Engineer: The target is a guanylate cyclase domain-containing protein from the Terrabacteria group: MTDIEASTALLRHLGDRYGDLLNDVRGIVRQAVVQAGGREVDAHADEFFAVFARSGAAIEATVAVQRTLSERAWPDGLDVRVRAGIHSGRPTLTETGYIGMTVHTVARVCSAGHGGQILVSGETKASIEGSLPAGVRFHSLGEHRLRGLTHGETLFQVMAEGLLADFPPLRTLPAR

The starting nanobody, numbered sequentially along its chain, is: EVQLVESGGGLVQAGGSLRLSCVASGITVKYNRVAWYRQPPGNERDWVATIGPGIKKYADSVKGRFTVSRDNAKNTLYLQMNSLEPEDTATYYCWDIINDIWGQGTLVTVSS

Analyst: All structures and binding outcomes here are computed predictions, not measurements.

Engineer: Does the first round, K30Y+R33H in the binder's CDR1, damage the interface?

Analyst: Yes, predicted binding suffers. At the start, K30 forms a salt bridge with target D166. R33 forms another with target E5, hydrogen bonds to the backbone of L78 and D79, and rests against D79 and the like-charged R81. The variant has no reliable pose. Giving up two positive charges beside acidic residues may be the cost.

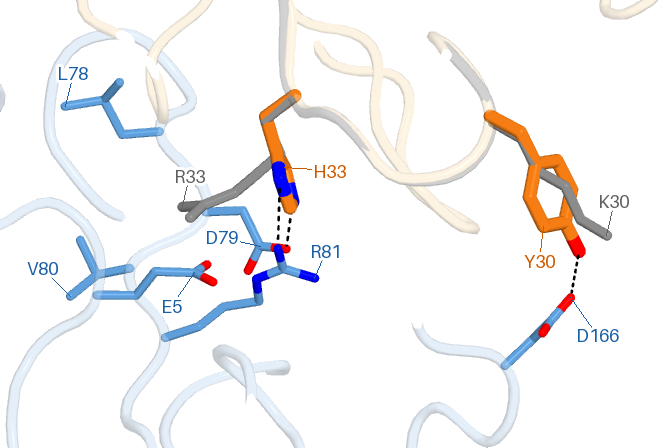
K30Y+R33H near target E5, D79, R81 and D166, with old side chains gray, new ones orange and target residues blue. Dashes in these pictures mark polar contacts in a single prediction; the discussion ignores those that don't recur across predictions.

Engineer: Can Y31N+R33K out-bind the current lead, our starting design?

Analyst: No, it is predicted to fall far short, with no dependable placement. Y31, in CDR1, lies against target D166, F167 and P168. Lysine keeps the charge at 33, whereas asparagine removes a broad ring, so I suspect Y31N, though the pair doesn't separate them.

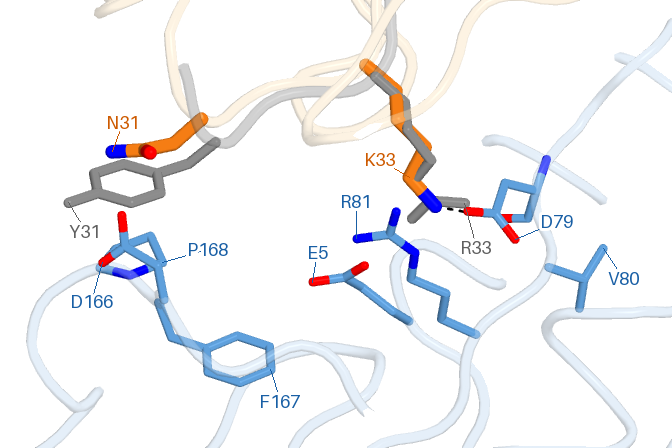
Y31N+R33K with target E5, D79, R81 and D166 to P168.

Engineer: Does R33P alone bind less well than the current lead?

Analyst: Yes, less well in the prediction. Proline only grazes target D79, losing arginine's salt bridge and hydrogen bonds. Binder P53 gains contact with target L164, but that apparently can't replace a long, charged side chain.

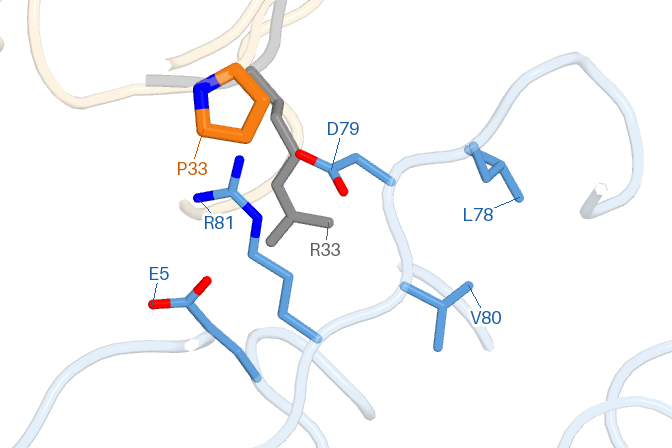
R33P beside target E5 and L78 to R81.

Engineer: Does Y31R+T50L harm the interface?

Analyst: Yes, modelled binding suffers badly, and no trustworthy pose emerges. T50, in CDR2, hydrogen bonds to the backbone of target D76 and sits against G77. Leucine adds bulk there and lacks the hydroxyl, while arginine removes the ring at 31. Either could be responsible.

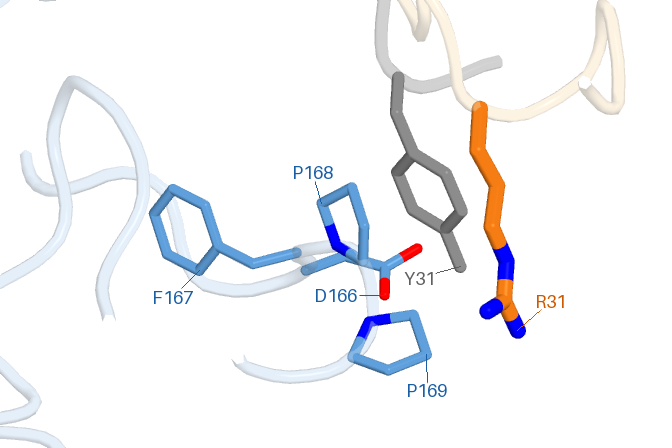
Y31R next to target D166 to P169.

Engineer: Can Y31W+I97Y beat the current lead?

Analyst: No, it is a predicted tie. Tryptophan keeps target F167 and P168 but loses D166. In CDR3, I97 contacts target L78, and tyrosine also reaches A6 and L10 on the target's helix. Binder R33 loses its hydrogen bond to L78. Gains and losses may cancel, and the starting design stays.

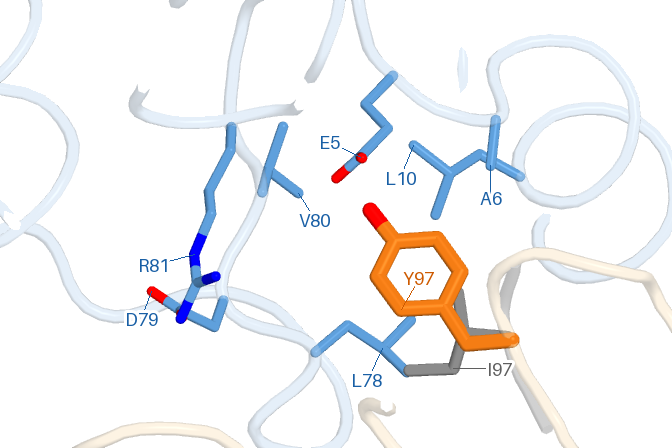
I97Y among target A6, L10 and L78.

Engineer: Is R33W a weaker binder than the current lead?

Analyst: Yes, it is expected to be far weaker, and it can't be placed with confidence. Tryptophan can't make arginine's salt bridge to target E5, and its rigid bulk probably fits poorly beside D79 and R81.

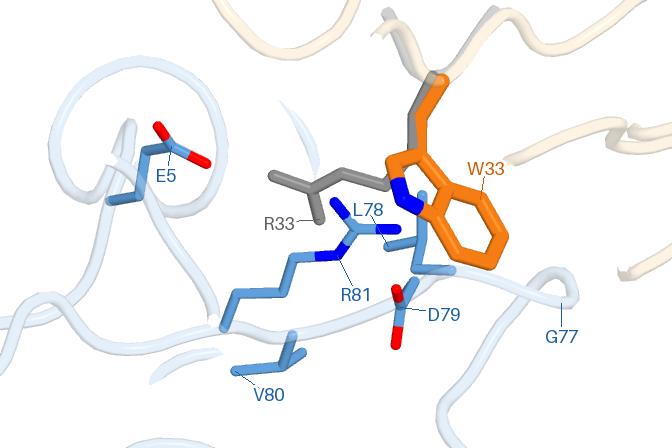
R33W with target E5 and G77 to R81.

Engineer: Would Y31R+I98N damage the interface?

Analyst: Yes, binding likely suffers in the model. I98, in CDR3, leans on target E5. Asparagine offers less nonpolar surface there, and position 31 again loses its ring. Without a reliable pose, I can't divide the blame.

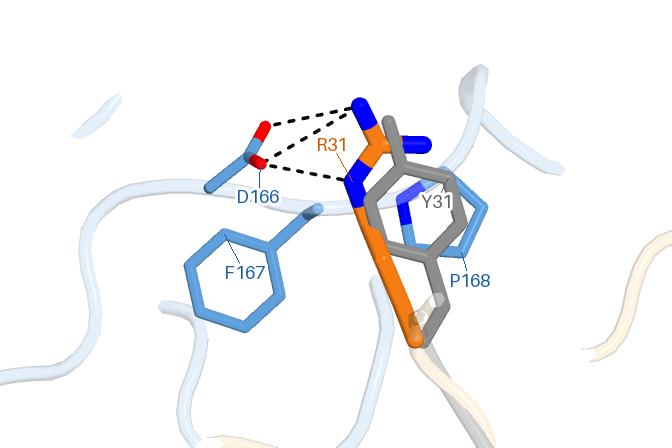
Y31R alongside target D166, F167 and P168.

Engineer: Can T50L+I98F out-bind the current lead?

Analyst: No, it is computed to fall far short, without a credible pose. Both replacements add bulk, one against target D76 and G77 and the other against E5. T50L now appears in two large losses, which suggests crowding at 50, although it never comes alone.

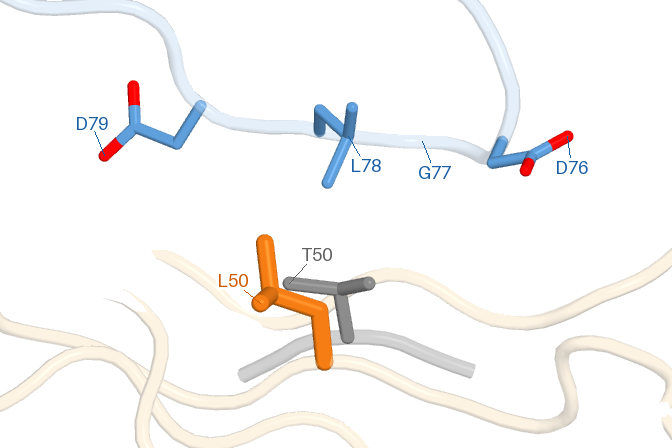
T50L beside the target loop from D76 to D79.

Engineer: Does I98V bind less well?

Analyst: No, just as well by the prediction. Valine rests on target E5 as isoleucine does, so the extra carbon seems dispensable. With no gain, the current lead keeps I98.

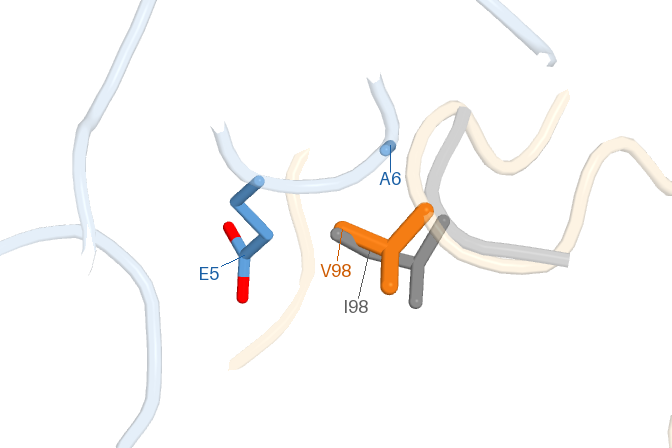
I98V near target E5 and A6.

Engineer: Does Y31I+I98R hurt the interface?

Analyst: Yes, predicted binding drops. Arginine might seem a natural partner for target E5, but there is no dependable pose to show a salt bridge. Isoleucine at 31 stays hydrophobic yet lacks a flat face for target F167 and P168. So far, every variant without a ring there loses, always with a second replacement.

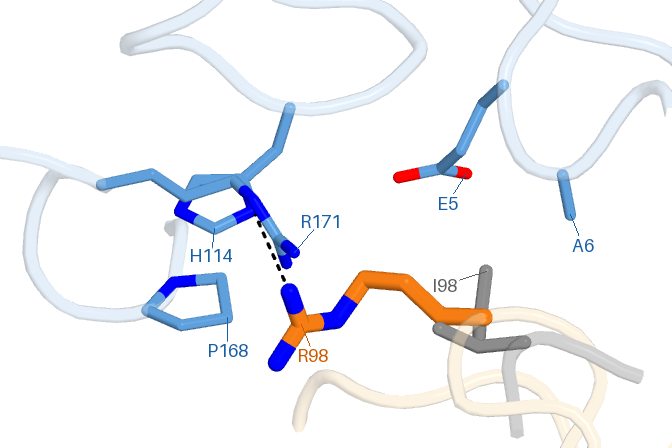
I98R with target E5, A6, H114, P168 and R171.

Engineer: Can I55E+I97V outdo the current lead?

Analyst: No, they tie in the model. I55, in CDR2, rests on target D79, and glutamate puts a like charge beside it instead. Valine at 97 only brushes target A6, A9, L10 and L78. Binder R33 loses its hydrogen bond to L78, and binder P53 trades its backbone hydrogen bond to R81 for packing. The contacts don't explain why this costs so little. Neither replacement is kept.

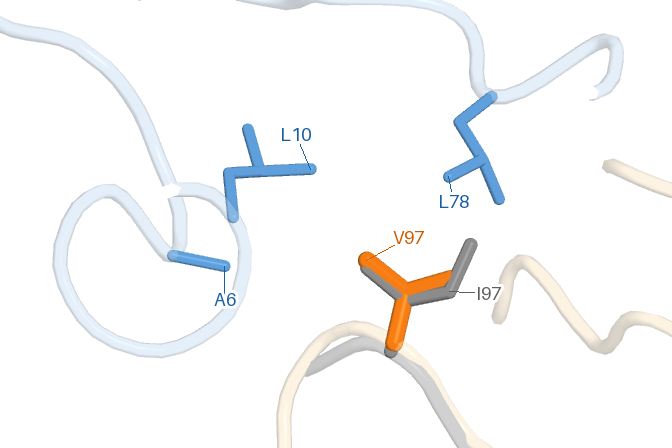
I97V facing target A6, L10 and L78.

Engineer: Does T50V bind less well than the current lead?

Analyst: No, it is expected to bind about as well. Valine gives up the hydrogen bond to target D76 and hardly meets G77, while binder R33 loses its bond to L78. Since valine resembles threonine in shape, size may matter more here than the hydroxyl. T50 stays.

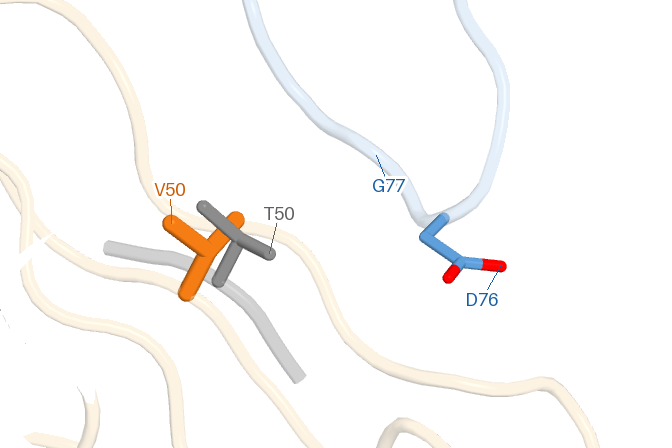
T50V next to target D76 and G77.

Engineer: Does I97L damage the interface?

Analyst: No, it is predicted to benefit binding. Isoleucine contacts the target's loop at L78, whereas leucine settles against A6 and L10 on the helix. Branching farther from the backbone probably suits that nonpolar patch. Tyrosine reaches it too, but only ties when paired with Y31W, so reach alone may not suffice. I97L becomes the current lead.

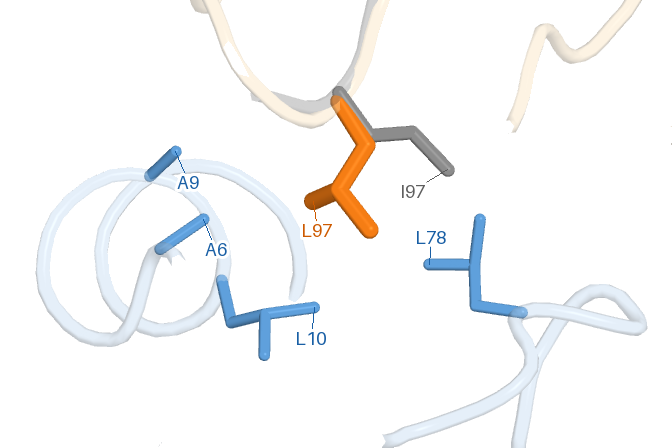
I97L among target A6, A9, L10 and L78.

Engineer: Can A35V+L97T out-bind this new lead?

Analyst: No, its predicted binding falls short. Position 35, in CDR1, just skims target L78 with either side chain. Threonine gives up leucine's packing, only brushing target A6, A9 and L78. Binder R33 gains a salt bridge to D79, and T50 shifts its hydrogen bond from D76 to G77, but framework residues Y37 and W102 lose packing on target D76 and H13, respectively. A short, polar residue at 97 is the likelier cause, though it isn't isolated.

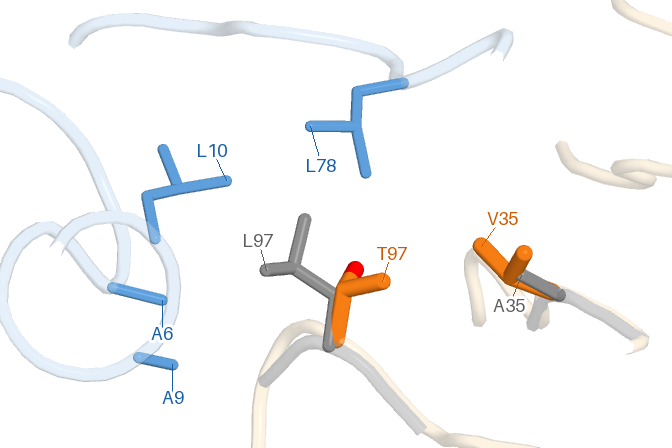
A35V+L97T with target A6, A9, L10 and L78.

Engineer: Is T50M weaker than the current lead?

Analyst: Yes, weaker in the model. In this lead, threonine hydrogen bonds to target D76 and contacts G77 and L78, while methionine keeps only L78. Binder Y37 also loses packing on D76, and L97 on A6. Valine loses that hydrogen bond without a penalty, so methionine's length probably disturbs the fit.

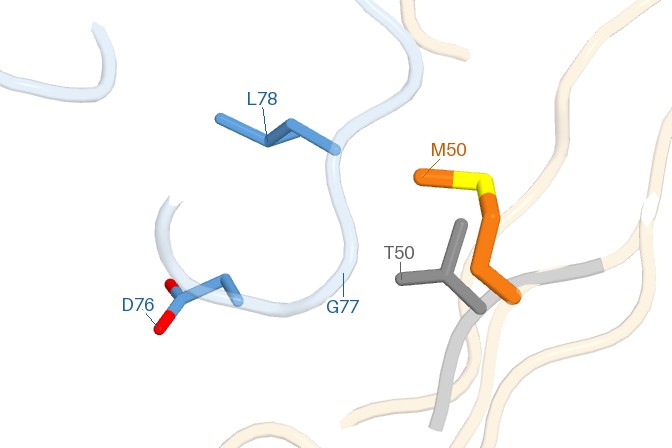
T50M beside target D76, G77 and L78.

Engineer: Would R33H+D100Y harm the interface?

Analyst: Yes, binding is expected to suffer. Histidine contacts target L78 and D79 and keeps the backbone hydrogen bond to D79, but loses the salt bridge to E5. D100, in CDR3, rests on target A9 and pairs with R12. Tyrosine lies against A9, R12 and H13 without that charge pairing. The added packing seemingly can't repay two lost salt bridges.

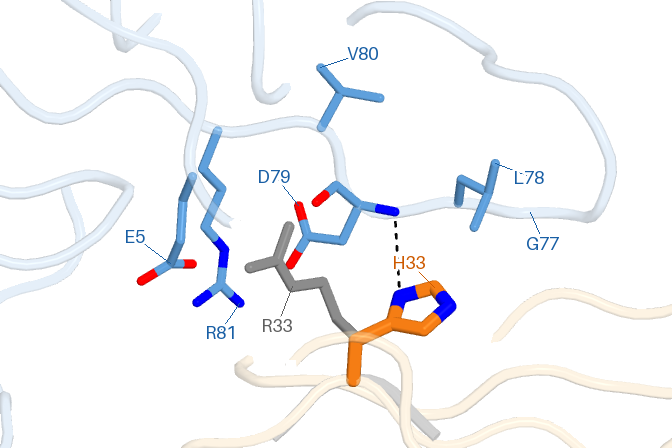
R33H with target E5 and G77 to R81.

Engineer: Can Y31F+P53I out-bind the current lead?

Analyst: Yes, it is predicted to. Phenylalanine keeps the contacts with target D166, F167 and P168, so tyrosine's hydroxyl looks unnecessary. In CDR2, P53 makes a backbone hydrogen bond to target R81. Isoleucine keeps it, adds one to D79 and packs against L164. Unlike proline, it has a backbone NH to donate. That plausibly explains the gain, though neither replacement appears alone. Both join L97 in the current lead.

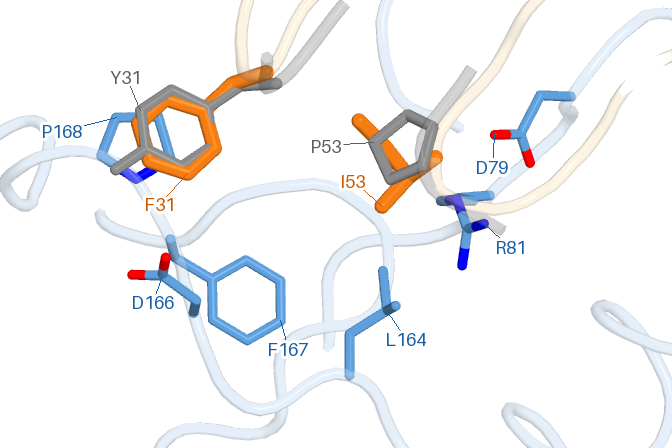
Y31F+P53I with target D79, R81, L164 and D166 to P168.

Engineer: Does R33K+I98L bind less well than the current lead?

Analyst: No, it is computed to bind better, and both replacements are kept. Arginine forms a salt bridge with target E5, while lysine bridges to both E5 and D79. It keeps the hydrogen bond to D79's backbone and stays near R81, though no longer packed against it. Leucine rests on E5 as isoleucine does. The extra salt bridge may explain the gain, but the pair shares the credit. This also points to Y31N as the trouble in Y31N+R33K, although the background differs.

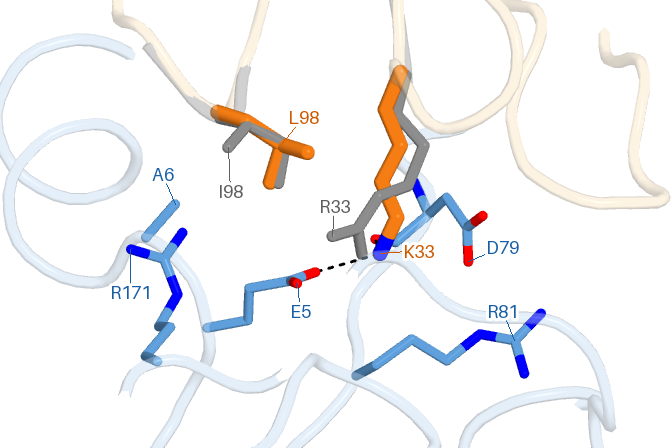
R33K+I98L near target E5, A6, D79 and R81.

Engineer: Which design is best overall?

Analyst: The one carrying Y31F+R33K+P53I+I97L+I98L. It is predicted to bind far better than the start, with moderate confidence in the modelled interface. Its sequence is: EVQLVESGGGLVQAGGSLRLSCVASGITVKFNKVAWYRQPPGNERDWVATIGIGIKKYADSVKGRFTVSRDNAKNTLYLQMNSLEPEDTATYYCWDLLNDIWGQGTLVTVSS

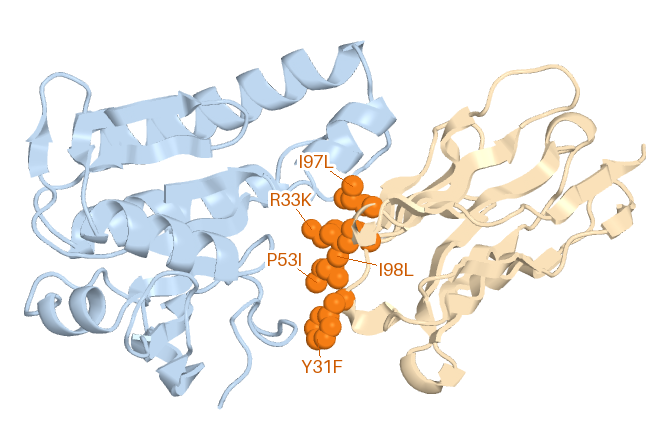
The whole final complex, with the target pale blue, the binder pale orange and side chains that differ from the start as orange spheres.

Engineer: What does this target want from a binder?

Analyst: The predictions favor a flexible positive side chain at binder 33, reaching target E5 and D79, and an aromatic ring at 31 against F167 and P168. They favor leucine at 97 for A6 and L10, and an aliphatic residue at 98 beside E5. Position 50 suits something small like threonine or valine. Isoleucine at 53, in the best design, supplies backbone hydrogen bonds and packing on L164.

That design also keeps the salt bridges from binder K30 to target D166 and from binder D100 to target R12. Binder Y37, W47, W95 and W102 cover target H13 and the D76 to G77 loop, but none is varied, so their importance is untested.

The predictions argue against proline or tryptophan at 33 and longer side chains at 50. Less firmly, because the evidence comes from paired replacements, they disfavor histidine at 33, losing the ring at 31, threonine at 97, polar or aromatic residues at 98, and trading the charges at 30 and 100 for tyrosine.